Client: Which surface of the target, the lumazine-binding domain-containing protein from Morganella morganii, does this 64-residue minibinder cover?

Target: MDATKNKDVFFETSIQLHQEIDAFSLPIHWGMLIAKKPFFAEVARIIGRQARLNDAFTFSQVFRRMSMLYGETQATSRALSAVLRTMAELGVIDRSNKPTSYSVVPMQEKVSNHIANWLTTAAMISLNKVSISIDEVLADQVFFPFQIDINLNTLDASTFEYLQQGNSIVVFKRNLYS

Starting binder: DDDDDDDDFIEKFAKLFSQKLKKKKKPTKIELFALALFKAIFSDDDGFDEIVDKAFNLLKKLLR

Computed backbone of the complex, before any changes:
């Protein structure tokens, strides 16, 4: 399987999805960001996991975990600050009166089936995976700003194949070459 | 006929997004920021801080 070709198809599909909406869709832009920028995706996962415990978090809490992955450097600090500013400008988090404290904005946007299937591919790209279980997608905290729902009935058969492995359903990107 | 890569499709996405925003009478600041961010993101080797700096510079121009 050509991982570069699958990534090209993912970005090409974003154009078709964008044609289906009026002007702006946070889930589409979010999928583009997590697929293109691994640093952004990891920050999103940290924030999403923290939000399950408490809707507030600090720069230091996120920086500690990102430093374990990328090093405790000024470059990591500047990149994290830029990601948090980006998320605030997109309306996903709020800054408190304190400059190092943030909260997750409660969002109730549900994504369409087309976008949910496309975001499943975005998660696979961000994790560098050729397959993923439906349960793993639904639990992936990278999607904390919105609600994803995917199941066998809504799975895009032109994009995915699946296998049942015990109690779980594992999806694979279809090979675009036969 | 250049090599296909993410930047070609991302540039096409940004063009479509820009065209849709031009048809809108009152694009929001979020929409304009998202456009600026997306125009800056196709440089693969930039650190995320550099991408965001470019995006905010573009946003200033769009808000004029």

Consultant: A mostly helical one. Binder helix 1 runs from target K7 and F11 to the loop carrying F24, while helices 2 and 3 cover target L33, F40 and the stretch from R78 to L90. All structures and binding outcomes here are computed predictions, not measurements.

Client: What does F9→K/F13→Q/S43→D do?

Consultant: It ranks far worse. Binder K9 trades packing for a salt bridge with target E12, and Q13 loses the ring's contacts with target I28, H29 and M32. Loop residue D43 makes no lasting contact. Lost nonpolar packing is a plausible cause.

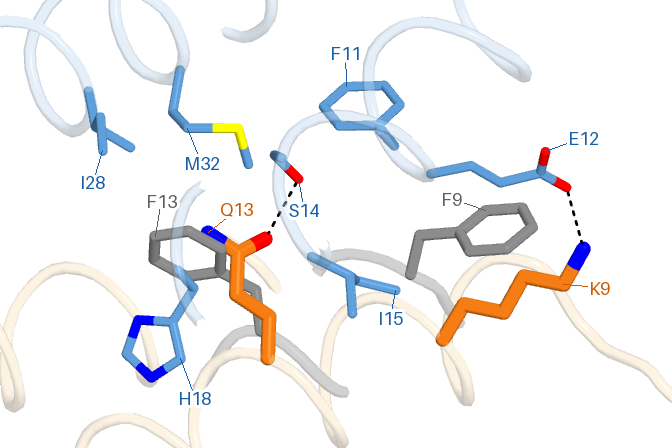
F13→Q and F9→K beside target F11, E12, I15 and M32, with old side chains gray, new ones orange and target residues blue. Each close-up shows one of several predicted models, with close polar atoms joined by dashes; a bond that most other predictions lack is treated as absent in the text.

Client: And F17→I/K29→A/A34→G?

Consultant: The modelled interface deteriorates sharply. Binder I17 keeps target H18 and A23 but no longer reaches F24 or H29. Binder G34 also loses target F24, though its backbone hydrogen-bonds to H29, and A29 gives up only a marginal contact. Glycine may also destabilize helix 2.

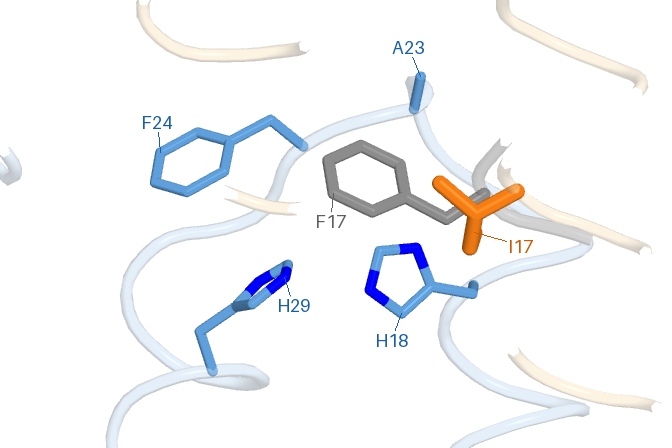
F17→I with target H18, A23, F24 and H29.

Client: What about L21→S/L37→A?

Consultant: By the model, it is far less likely to bind. Binder L21 only grazes target A23, while L37 rests against target L33. The variant cannot be placed reliably, so I can only suggest that shrinking both leucines weakens the interface or the binder's core.

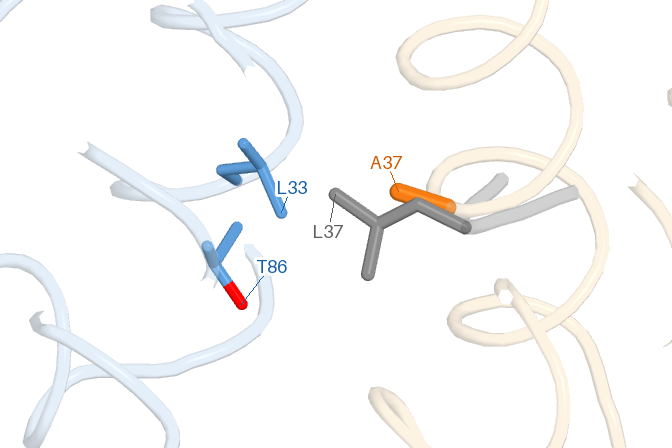
L37→A with target L33 and T86.

Client: How does D4→E/D6→P fare?

Consultant: The ranking hardly moves. Binder E4 just brushes target D8. P6 keeps target F11, giving up both a salt bridge to K7 and an unfavorable approach to D8, changes that may cancel.

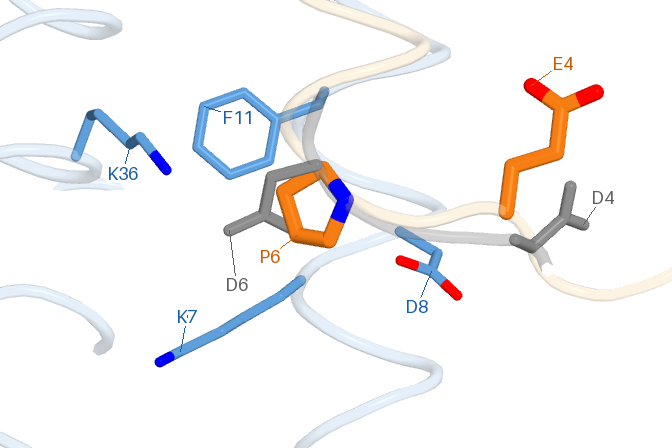
D6→P and D4→E near target K7, D8, F11 and K36.

Client: And F42→I/D46→N?

Consultant: The modelled interaction is essentially unchanged. Both sit in a binder loop: position 42 has no consistent target contact either way, and N46 loses only a faint one with target K37.

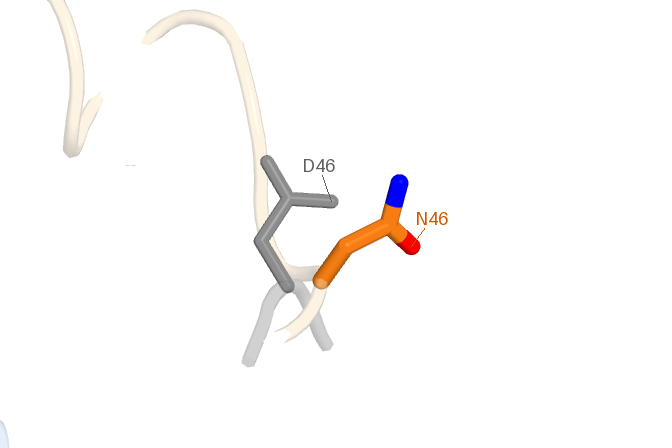
D46→N, with no target residue close enough to draw.

Client: What happens with F9→L/I51→L?

Consultant: It ranks worse. Binder L9 lies against target D8, F11 and E12 as the phenylalanine does, and position 51 in helix 3 still skims target K37. The contacts don't explain the decline.

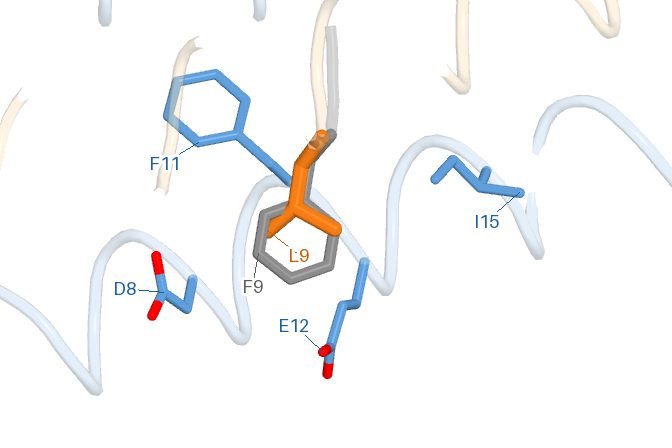
F9→L with target D8, F11, E12 and I15.

Client: And F13→Y/D49→E?

Consultant: The modelled interaction gets weaker. Binder Y13 keeps the ring's packing and adds a hydrogen bond to target H29, while E49 preserves the salt bridge to target R78. Binder I41 loses target K37, but neither mutation can be singled out.

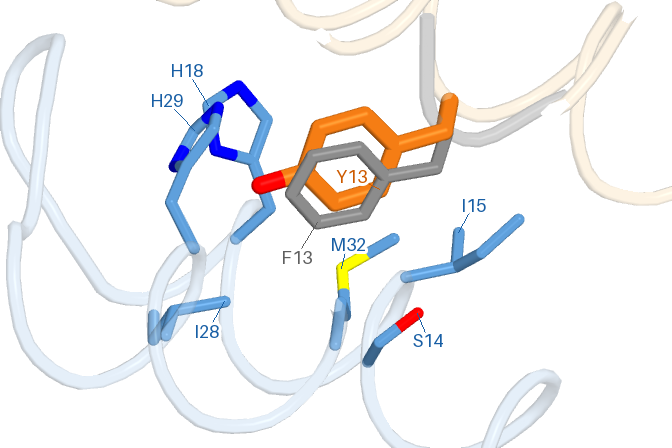
F13→Y among target I15, H18, I28, H29 and M32.

Client: How about F13→L/E31→R?

Consultant: It ranks much worse, with no trustworthy placement on the target. In the baseline, binder F13 sits among target I15, H18, I28 and M32, and E31 lies against target F24. Leucine may underfill that pocket, or the charge reversal may be disruptive.

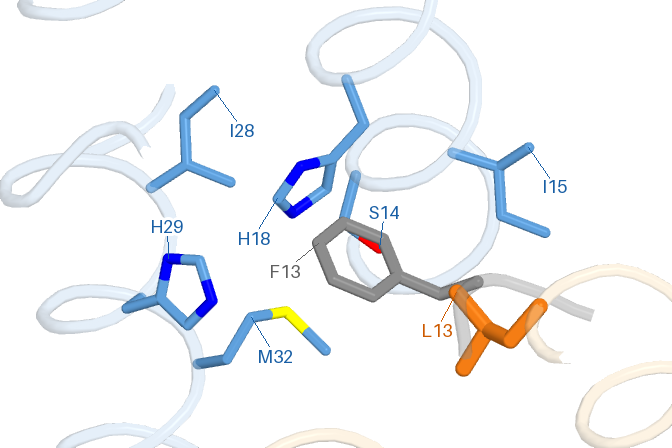
F13→L among target I15, H18, I28 and M32.

Client: What does I30→L/F38→Y give?

Consultant: A large deterioration of the modelled interface. In helix 2, binder L30 keeps target L90 but loses F24. Y38 stays on target M32 and hydrogen-bonds to H29, while binder F17 and K20 lose target A23. The new bond apparently cannot offset looser packing on that loop.

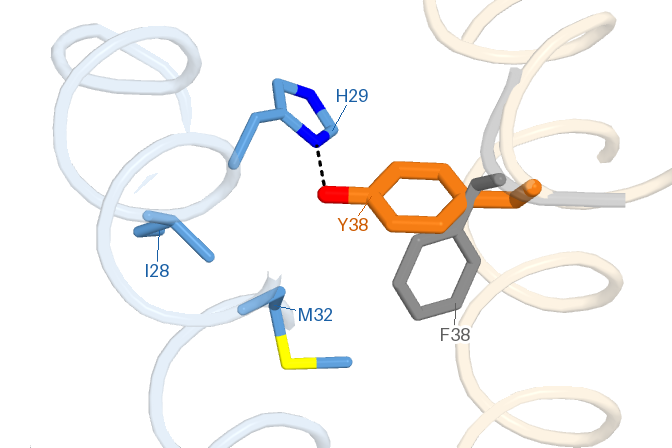
F38→Y with target I28, H29 and M32.

Client: And I10→L/F42→Y?

Consultant: It ranks about level. Binder L10 covers target F11 and K36 just as isoleucine does, suggesting either aliphatic shape fits, and Y42 stays clear of the target.

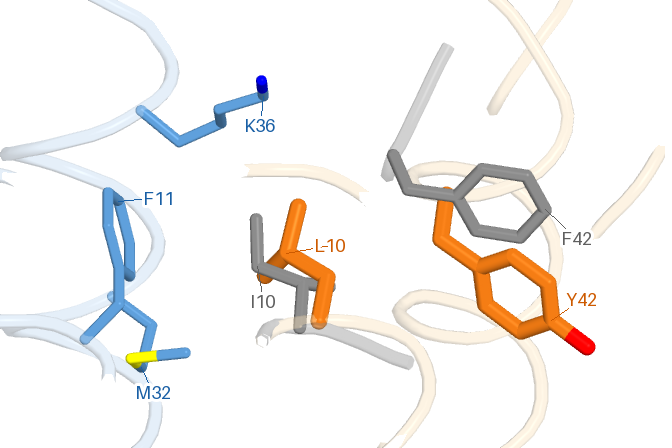
I10→L and F42→Y, with target F11, M32 and K36.

Client: What about D7→N/F48→W?

Consultant: It is more likely to bind, by the model, and becomes the baseline. Binder N7 replaces a salt bridge to target K36 with a hydrogen bond. In helix 3, W48 keeps target K37, F40 and V83, loses A82, and reaches F39 and A79. The larger ring probably fills this largely nonpolar hollow better, though N7 may contribute.

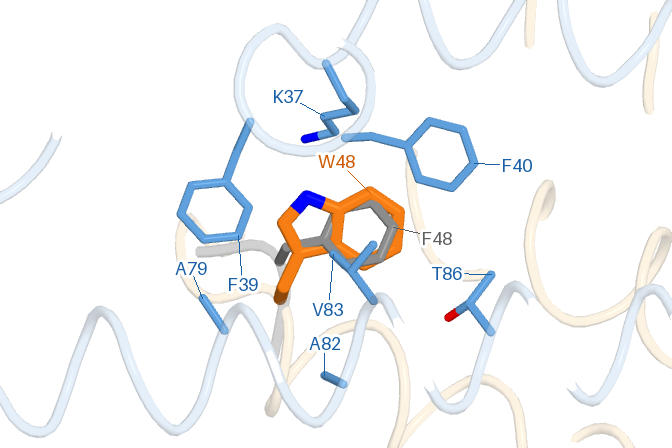
F48→W among target K37, F39, F40, A79 and V83.

Client: And F9→L/F38→L?

Consultant: The modelled interface improves, so both mutations carry forward. Binder L9 keeps the same neighbors, while L38 retains target H29 and M32 but loses L33. Since F9→L also appears in a variant that ranks worse, L38 may be the helpful one, but the partners and baselines differ, and the contacts offer no clear reason.

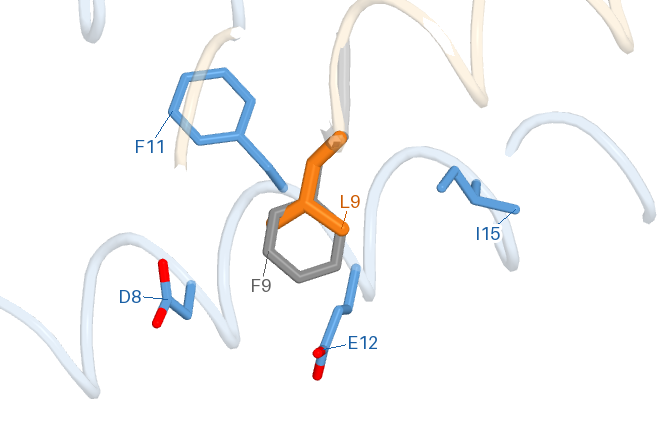
F9→L beside target D8, F11 and E12.

Client: How does D5→I/D6→V/F42→A do?

Consultant: The modelled interaction gets stronger, making this the baseline. Both binder aspartates sit near the like-charged target D8. Now I5 leans on that residue, and V6 nestles against target K7, F11 and K36, giving up the K7 salt bridge. A42 makes no stable contact, but neighboring binder I41 gains target L33 and a backbone hydrogen bond to K36. Swapping repulsion for packing plausibly helps.

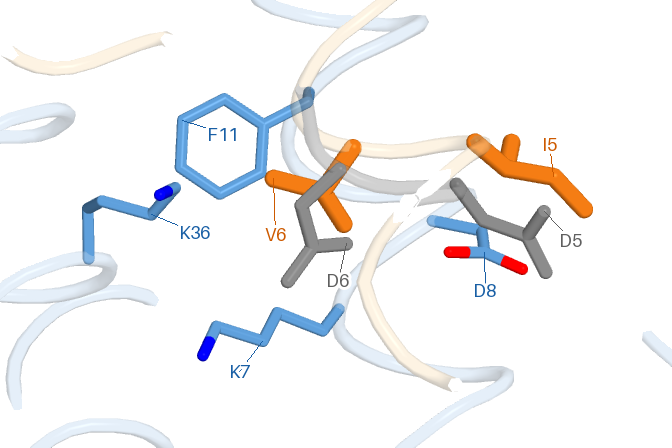
D6→V and D5→I with target K7, D8, F11 and K36.

Client: And F13→Y/F17→L?

Consultant: It is about as likely to bind, by the model. Binder Y13 keeps its packing and hydrogen-bonds to target H18, while L17 retains H18 but loses A23, F24 and H29. Either both are tolerated or their effects offset.

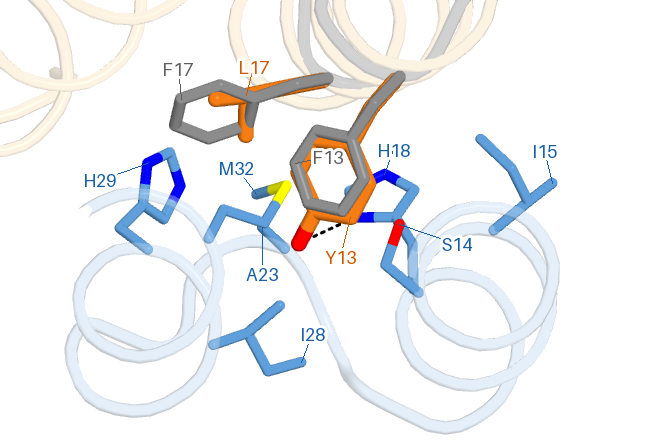
F13→Y and F17→L near target H18, A23, I28 and H29.

Client: What about V6→P/F13→Y?

Consultant: That ranks worse. Binder P6 loses target K7 and F11 and scarcely reaches K36, while I5 shifts onto K7 and F11. Y13 bonds to target H18 but loses I15, and binder I41 loses its recent gains. Proline may reposition the start of helix 1.

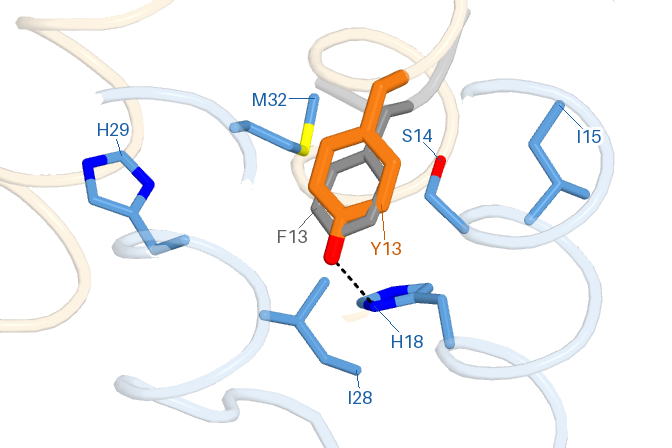
F13→Y with target S14, H18, I28 and M32.

Client: And F13→Y/K29→R?

Consultant: The modelled interface holds steady. Binder R29 keeps lysine's salt bridge to target E89, so either positive side chain seems to serve. Y13 again bonds to target H18 without evident benefit.

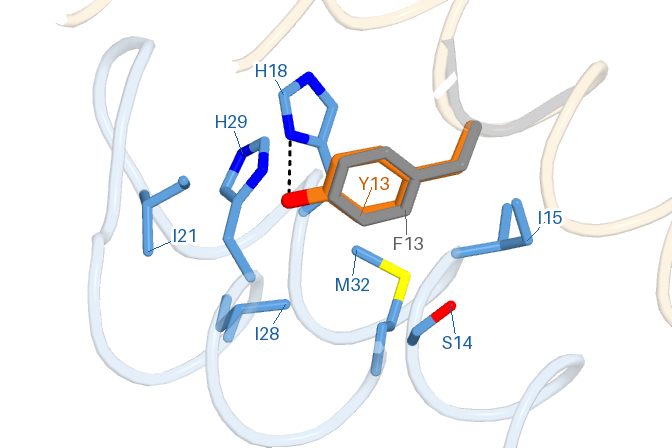
F13→Y beside target I15, H18, I21 and M32.

Client: What does F17→L/I30→R do?

Consultant: Its rank is much the same. Binder L17 again touches only target H18. R30 loses target F24 but stays against L90 and hydrogen-bonds to the backbone of E89 and L90. Arginine suits exposed carbonyls at a helix end, which might compensate for the lost packing.

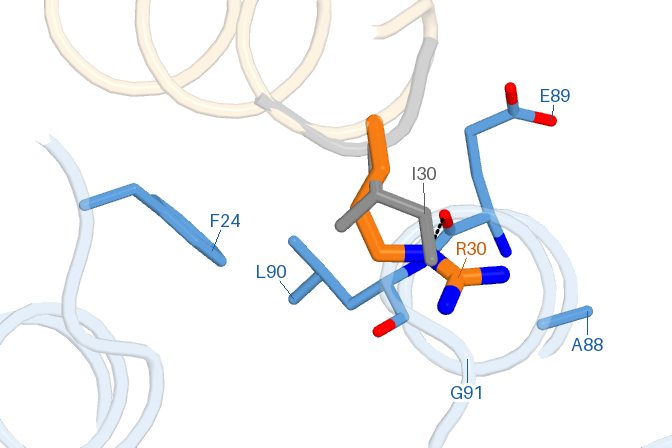
I30→R with target F24, E89, L90 and G91.

Client: And L9→S/I10→L?

Consultant: There is no appreciable change in the modelled interaction. Binder S9 keeps target F11 but loses D8 and E12, while L10 adds M32 to F11 and K36. Position 9 apparently can do without bulk, at least alongside L10.

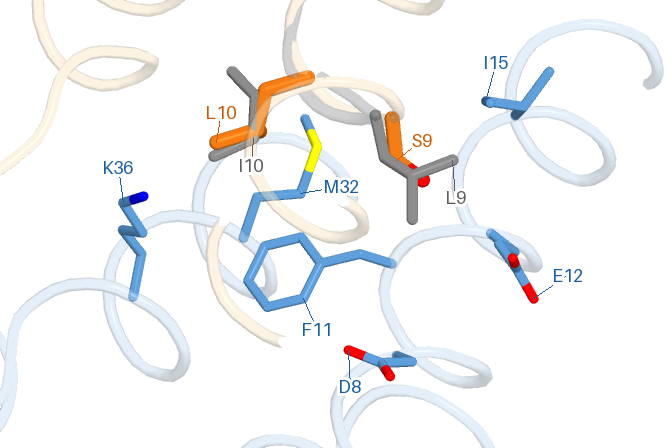
L9→S and I10→L near target D8, F11, M32 and K36.

Client: Which design is best overall?

Consultant: The one carrying D5→I/D6→V/D7→N/F9→L/F38→L/F42→A/F48→W. It ranks far better than the start, and its predicted interface is confident.

Its sequence: DDDDIVNDLIEKFAKLFSQKLKKKKKPTKIELFALALLKAIASDDDGWDEIVDKAFNLLKKLLR

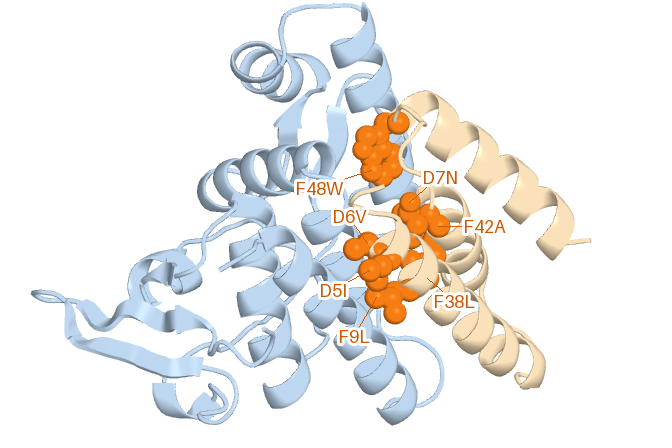
The final complex, with the target pale blue, the binder pale orange and side chains that differ from the start as orange spheres.

Client: So what does this target want from a binder?

Consultant: The predictions favor broad nonpolar packing, with the caveat that every mutation comes with others. On the binder, they favor phenylalanine at 13 between target I15, I28 and M32, tryptophan at 48 against target F39, F40 and V83, and aliphatic side chains at 5, 6 and 10 around target D8, F11 and K36. Binder L37 and L38 cover target L33 and M32. F17, I30 and A34 surround target F24, although leucine at 17 with arginine at 30 is tolerated.

The favored design also keeps binder K29, D44 and D49 paired with target E89, K36 and R78, while position 42 appears permissive. The predictions argue against acidic residues beside target D8, proline replacing binder V6, and losing the ring at 13 or the bulk at 37. An added tyrosine hydrogen bond brings no evident gain.